Side-chain replacements in a minibinder against ribosomal RNA small subunit methyltransferase E

The surface that the binder covered on ribosomal RNA small subunit methyltransferase E, from Lactobacillaceae, was a stretch of beta strands together with the helices and loops beside them. It mixed nonpolar side chains, including valine, isoleucine and leucine, with charged glutamate, lysine and arginine. The binder was a helical miniprotein of 71 residues. All structures and binding outcomes described here were computed, and none was measured.

Target sequence: MQRYFVKQPLKIQAELQLSKEDSHHLIRVMRTDIGQDVEVVDPDGKVFIAEVLKSGSIATLRTKEDITKSVELPVDITIACGISKGDKNEQIIKRGTEMGAKHFIFFESRYSVARWSEPKVEKKLKRLREIAKGAAEQSHRQLIPTVVFIKAPALFETTIEHRMVAYEESAKQDEHANFKSLLLQLKAGDQLLAVFGPEGGFAEEEIQKFTEHQFVLAGLGPRILRAETAPMYLLSAVSYQFELK

Starting binder sequence: QPITSAERNKAIAMLIKASKGAELSPEERKKIKADLRAQVAKGSAEELKFYKQFFFLLPPFLKIVEERLRQ

Co-folded model of the target and the binder:
Amino acid sequence: MQRYFVKQPLKIQAELQLSKEDSHHLIRVMRTDIGQDVEVVDPDGKVFIAEVLKSGSIATLRTKEDITKSVELPVDITIACGISKGDKNEQIIKRGTEMGAKHFIFFESRYSVARWSEPKVEKKLKRLREIAKGAAEQSHRQLIPTVVFIKAPALFETTIEHRMVAYEESAKQDEHANFKSLLLQLKAGDQLLAVFGPEGGFAEEEIQKFTEHQFVLAGLGPRILRAETAPMYLLSAVSYQFELK
Amino acid sequence: QPITSAERNKAIAMLIKASKGAELSPEERKKIKADLRAQVAKGSAEELKFYKQFFFLLPPFLKIVEERLRQ
């Protein structure tokens, strides 16, 4: 059953119209007929089954049943990544969304090969946000993760209490007690800011600055993970800690 | 009321400047705060929600948006 995010608060028996883009997806791409059901998510994360009433260029729906069930991680995970070349930023968004990340931050780090000029930042973010939206729909999330681009110094201005930076040298030295200890300290309702480098990792100066700002240096298991993989390892460990244990 | 591309570009530009953090002079920080106050004073609810998601990491700027949302 397809899921769509709408911008208006909903209740049972509400009539609503999908956007032109979502209508095209539902009617033309998915070939959904009048009388068939879809899921709609309102701005408060309430989830409804809705019936297709009209299938023209704009789909009209009517809500039938509130099926709201919490599927969101009980901790707010912010994934901050040094930007990478190619499709790696898109992969981080796509997979990180399906694994429960709430916020994505991209920044230029010293060893980022990619550079995002300021005139092009909105176009890049628009594409990444569309990927987040699609992944949230496909994985049946109750929210669409945010995606922003910042300069790196903003990471050090955070008031988020739990902070880590994934660091390959820690993994090489079999240092994984810091990550384990961090997970044991987290509680439902807490926020975690987890920082990941680009393919080239972090310079020692960058690592020193993270530690000066109370970021825990964390190895993510005994193997070295690629830049697009490391956030998924973290999200999986968080999910295990809070949803499976 | 969807946020326009012009409104998005302005919010993004403000965030990029504000994200210099400790590298901002006191004068630069004051100017960015004043610009943000002016923008959010006339902003729609959708525009304010957009600003909130950008500034969640930057408390001095987030407070400006949140004060307006309480009004």

In the starting model, the binder's first helix laid R8, N9, I12, L15, I16 and S19 against the target helix bearing E118 to L125 and the target segment from V148 to A154. The binder loop after that helix reached target P153 and E157. A second stretch of the binder, from Q53 in the third helix through a loop to P59 in the fourth, covered target strand residues H103, I105, T146 and V148 and their surroundings. Each design below made one replacement in the working design, meaning the best-ranked sequence up to that point, and was compared with it.

The F56S design's predicted affinity for the target was far lower than that of the starting sequence. Binder F56 sat in the loop after the third helix, with its ring against target H103 and I105. With serine there, the binder could not be placed reliably on the target. Serine is small and polar, so it probably left bare the strand surface that the ring had covered.

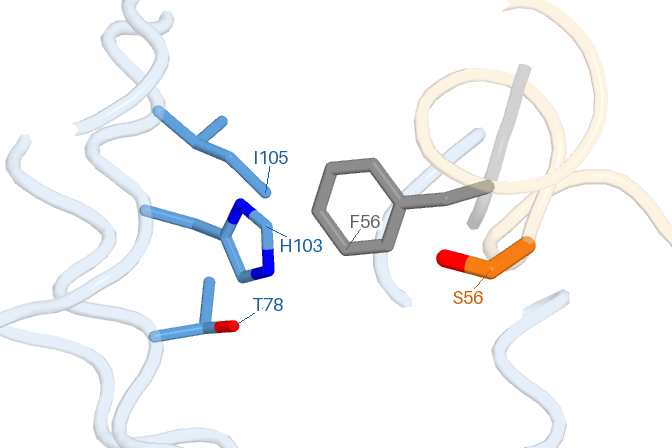
The F56S replacement, with the old side chain in gray, the new one in orange, and target T78, H103 and I105 in blue. Each close-up shows one of several predicted models, with close polar atoms joined by dashes; the discussion ignores those that don't recur across predictions.

For F56Q, the predicted change in binding was a large decrease. Again the modelling gave no trustworthy arrangement of the complex. Glutamine reaches farther than serine, but it ends in a polar amide, which suggested that length alone could not stand in for an aromatic face against target H103 and I105. The working design kept F56.

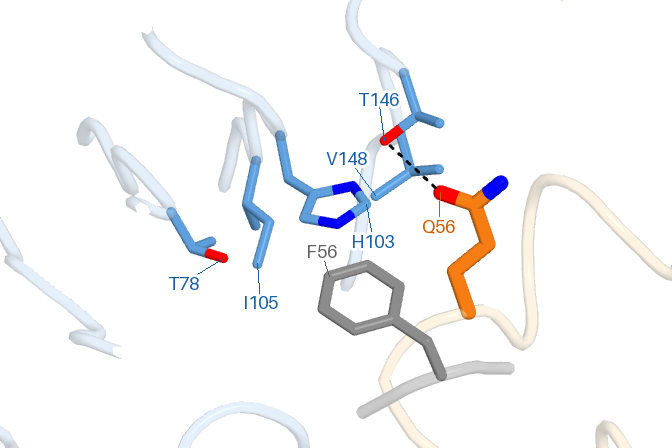
Binder F56Q shown with target T78, H103, I105, T146 and V148.

The replacement I16Q was made in the first helix, and the computed outcome was a decline in binding. Binder I16 had rested among target E118, V121, F149 and K151, spanning the gap between a helix and the neighbouring strand and loop. The position of the glutamine design was too uncertain for its contacts to be read. An amide would plausibly give up water on entering this spot while packing less well against valine and phenylalanine.

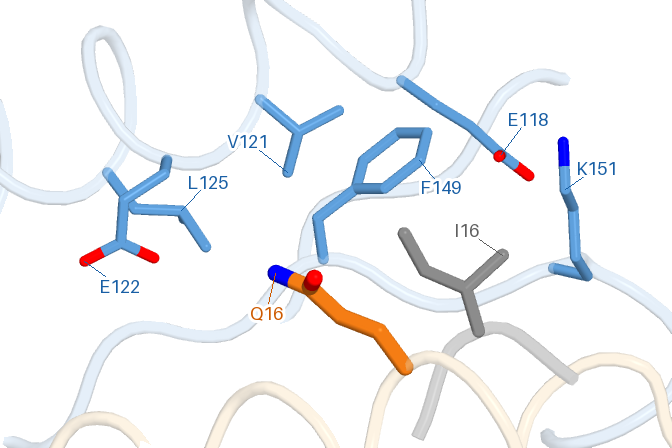
Binder I16Q among target E118, V121, E122, L125, F149 and K151.

Carrying L57W, the binder was predicted to bind less well than the working design. L57, in the same binder loop as F56, had fitted against target I105, L155 and T158. No dependable complex emerged with tryptophan. Both side chains are hydrophobic, so shape was the likelier problem: a broad, rigid indole may not fit a space suited to leucine.

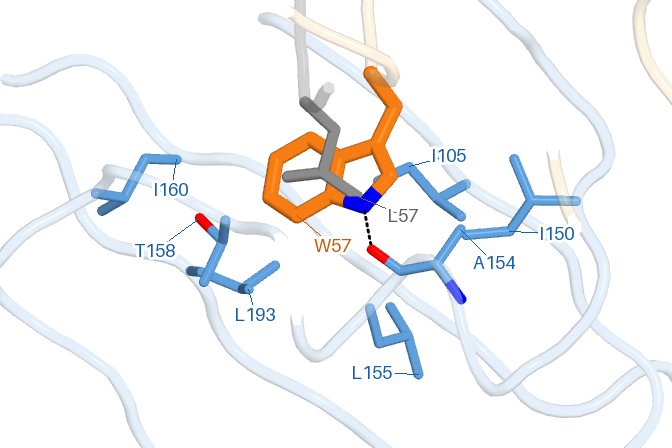
Binder L57W with nearby target residues, including I105, I150, A154, L155 and T158.

With I16R, modelled affinity fell far below that of the working design. The isoleucine's contacts with target E118, V121, F149 and K151 gave way to an unsettled placement of the binder. Arginine might in principle have paired with E118, but it also brought a positive charge toward K151 and a partly nonpolar patch. Taken with the glutamine result, this pointed to a preference for a nonpolar side chain at position 16.

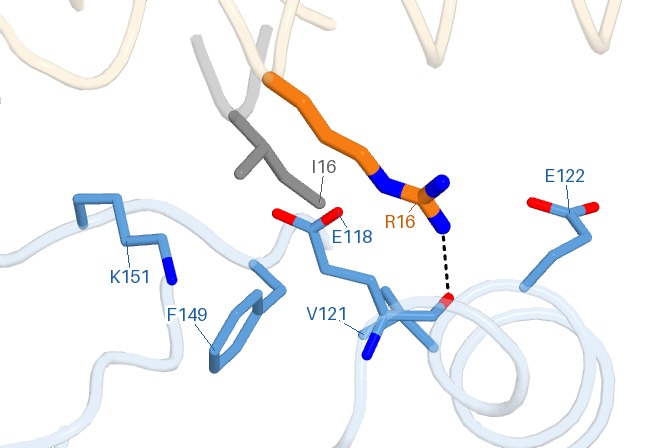
Binder I16R beside target E118, V121, E122, F149 and K151.

The computed effect of I12Y on binding was little or no change. In the binder's first helix, I12 had lain against target V121, E122 and L125. Tyrosine kept the E122 contact, gave up V121 and L125, and reached target R129, which it both touched and hydrogen-bonded. The new interaction may have roughly repaid the lost nonpolar packing. The replacement was not carried forward.

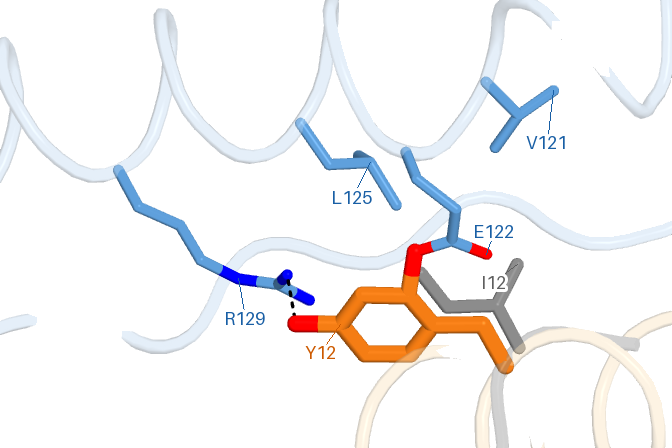
Binder I12Y with target V121, E122, L125 and R129.

When F56W was introduced, the predicted outcome was a large improvement in binding. Tryptophan retained the phenylalanine's contacts with target H103 and I105 and extended to T78 and I160. Nearby, binder F54 gained a contact with target L125. The larger ring system appeared to cover surface that phenylalanine had left unused, a reading consistent with the poor showing of serine and glutamine. This became the working design.

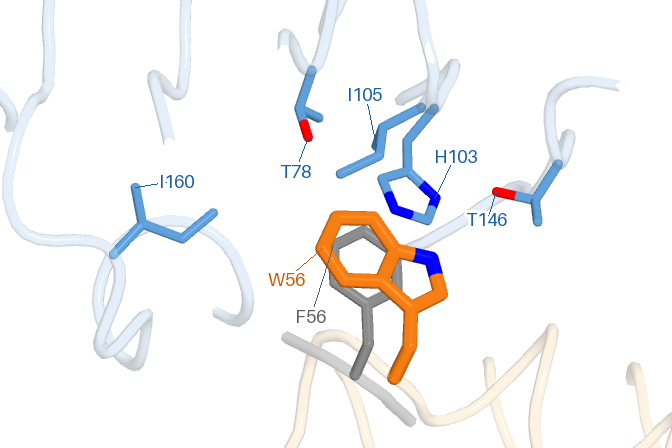
Binder F56W against target T78, H103, I105, T146 and I160.

With N9K added, the binder was expected to bind better than the working design that carried W56 alone. At this first-helix position, asparagine and lysine both lay against target E122, and no new salt bridge was seen, so the contacts did not explain the gain. General attraction between the positive lysine and the negative glutamate was a reasonable inference. K9 joined W56 in the working design.

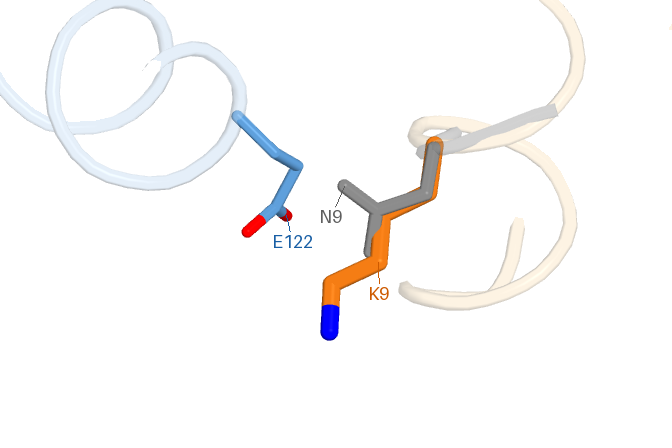
Binder N9K next to target E122.

The I12K design had a much lower predicted affinity than the working design. Whereas binder I12 had nestled against target V121, E122 and L125, the lysine design found no well-defined position. Although E122 was a neighbour here too, position 12 also faced valine and leucine, where burying a charge would probably be costly. The tolerated tyrosine had been large but uncharged. I12 stayed.

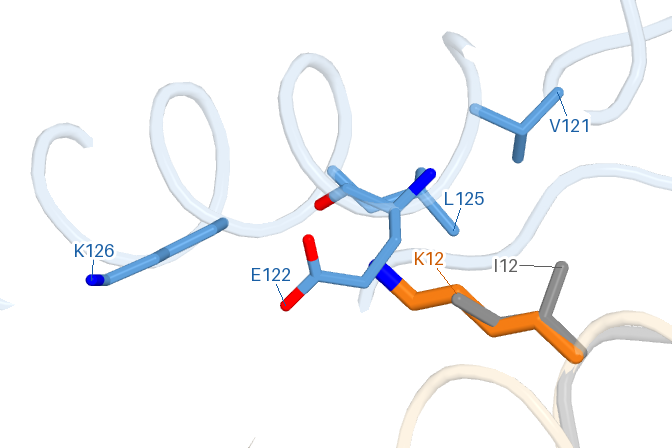
The I12K design laid onto the earlier design's pose, with target V121, E122, L125 and K126.

For Q53R, the modelled change in binding was a steep decrease. Binder Q53, in the third helix, touched target T146, and arginine did the same. Elsewhere, binder L57 gained a contact with target A154, while binder F50 lost its contact with target R129. An added positive charge may have been unwelcome in the region of R129, but these modest shifts did not account for the size of the drop.

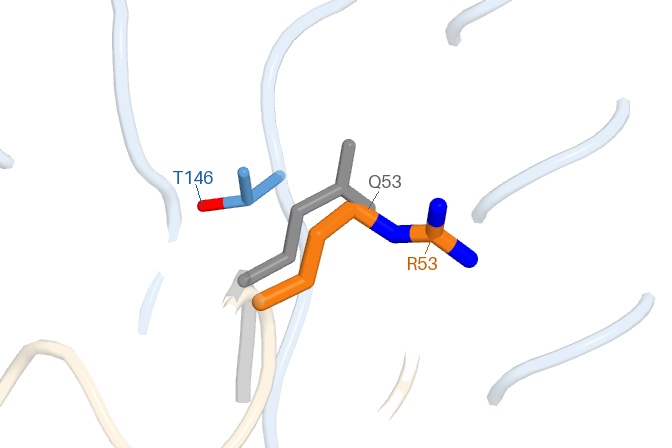
Binder Q53R next to target T146.

The binder was given W56E, and predicted binding declined sharply. The tryptophan had stretched across target T78, H103, I105 and I160, and without it no reliable model of the complex was obtained. Glutamate offers much less nonpolar surface and carries a charge that favors staying in water. Like serine and glutamine, it probably could not supply the broad packing of an aromatic ring. W56 was retained.

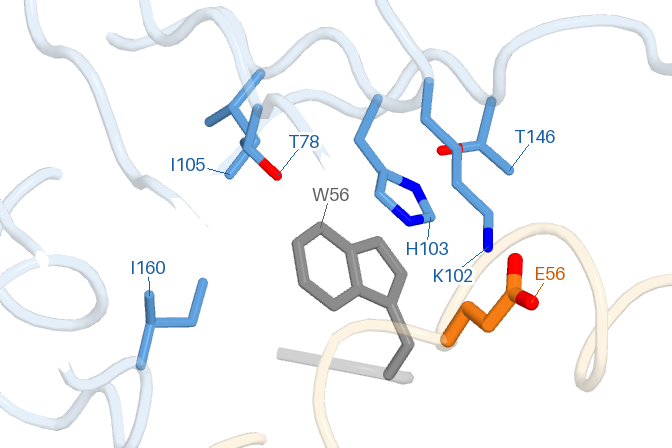
The W56E design laid onto the earlier design's pose, with target T78, K102, H103, I105, T146 and I160.

Carrying L15F, the binder was about level with the working design in predicted binding. Either side chain at this first-helix position met target V148 and I150. Around it, binder K20 picked up target K151 as binder S19 lost its packing there, and binder L57 reached target I150. Binder Q53 exchanged its contact with target T146 for a hydrogen bond to target R129, from which binder F50 withdrew. These gains and losses may have cancelled, and L15 remained in place.

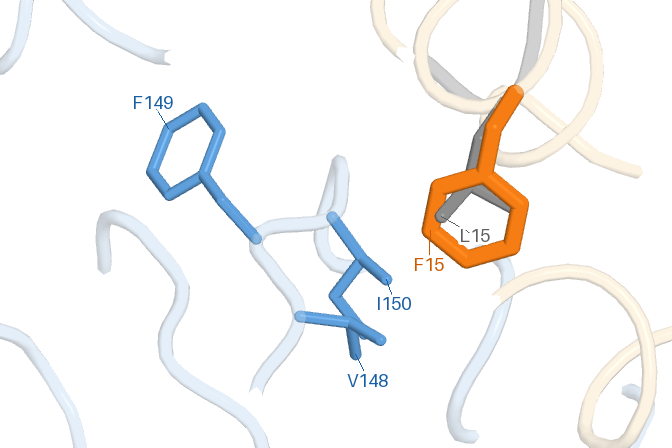
Binder L15F with target V148, F149 and I150.

Computed affinity for the E23P design was lower than for the working design. Binder E23, in the loop after the first helix, only grazed target P153, and so did proline, leaving no explanation in the contacts. Proline restricts the backbone and removes the glutamate's charge, either of which might have disturbed this loop.

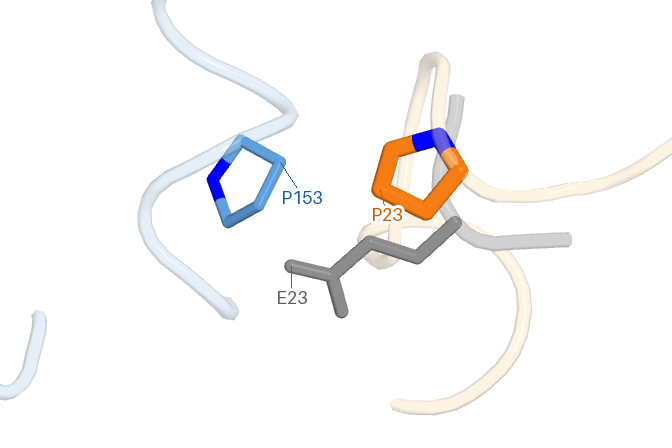
Binder E23P near target P153.

The predicted effect of E23I was a large decrease in binding. Isoleucine likewise made only glancing contact with target P153. Farther away, binder E46 formed a salt bridge with target K7 and binder Q53 a hydrogen bond with target R129, while binder W56 lost target I160. That mixture gave no clear cause. Since both proline and isoleucine ranked below glutamate, a charged or polar residue may suit this lightly engaged position, and E23 was kept.

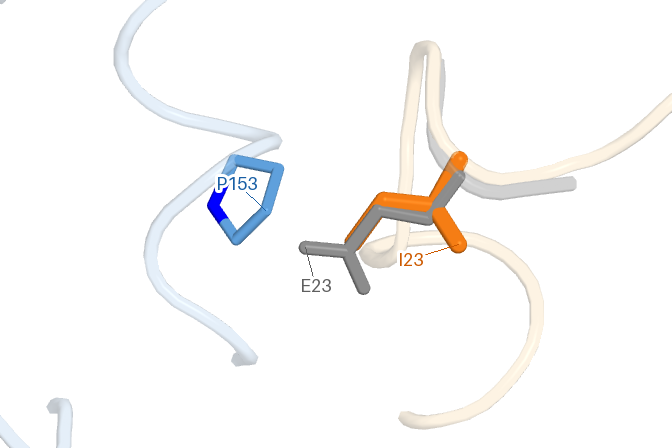
Binder E23I near target P153.

In the same loop, G21A was made, and the modelled outcome was weaker binding. Binder G21 had brushed target P153 and E157, whereas alanine held no consistent contact. Binder K20, A22 and L57 gained contacts with target K151, E157 and A154, respectively, but binder L15, Q53 and W56 lost theirs with target V148, T146 and I160. Glycine permits backbone angles that alanine disfavors, so a change in loop shape may have shifted how the binder sat.

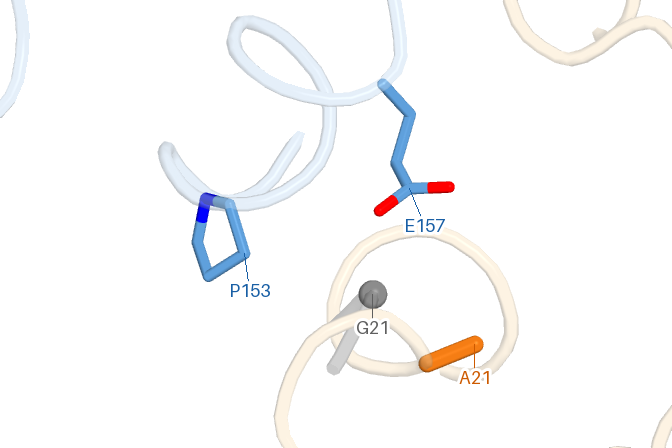
Binder G21A with target P153 and E157.

Bearing F54L, the binder was predicted to bind better than the working design. F54, in the binder's third helix, had pressed against target L125, R129 and V148, while leucine only skimmed R129 and V148. Binder E46 gained a salt bridge with target K7, but that pairing had also appeared with E23I and so was no guarantee of improvement. The contacts did not settle the cause, though the smaller side chain may have let the helix sit more comfortably. L54 was carried forward.

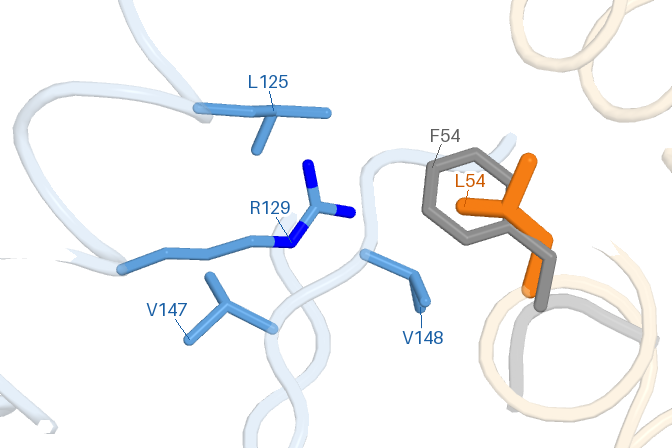
Binder F54L with target L125, R129, V147 and V148.

The best design overall combined N9K, F54L and F56W. It ranked far above the starting sequence in predicted binding, and its interface was modelled with confidence.

Final binder sequence: QPITSAERKKAIAMLIKASKGAELSPEERKKIKADLRAQVAKGSAEELKFYKQLFWLLPPFLKIVEERLRQ

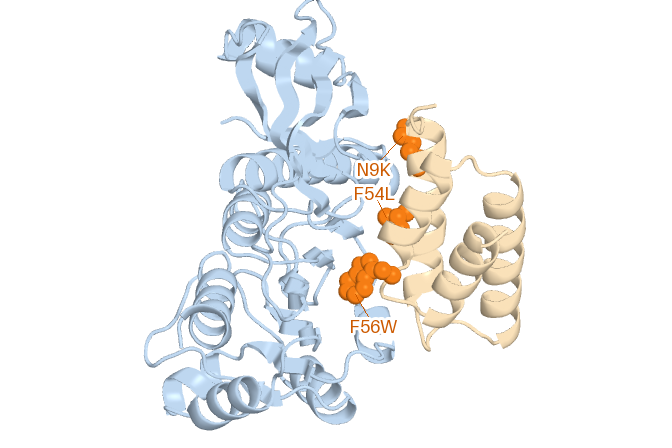
The whole final complex, with the target in pale blue, the binder in pale orange, and the side chains from N9K, F54L and F56W as orange spheres.

The predictions most clearly favored a large aromatic side chain at binder position 56, where tryptophan covered target T78, H103, I105 and I160. Bulk was not rewarded at its neighbours: leucine outranked phenylalanine at 54 and tryptophan at 57. Along the first helix, the predictions favored nonpolar isoleucine at 16, accepted isoleucine or tyrosine at 12 and leucine or phenylalanine at 15, and preferred lysine to asparagine at 9, beside target E122. The final model also held salt bridges from binder R8, R29 and E46 to target E122, E157 and K7, respectively, and hydrogen bonds from binder S19 to the target backbone at K151 and A154, although no replacement tested these binder positions.

The choices to avoid, on these predictions, were polar or charged replacements at binder positions 16 and 56, lysine at 12 and arginine at 53. The loop after the first helix did best with G21 and E23 left alone, despite their faint contact with the target. Overall, the models favored nonpolar side chains sized to each patch of this surface, with complementary charges placed around those patches.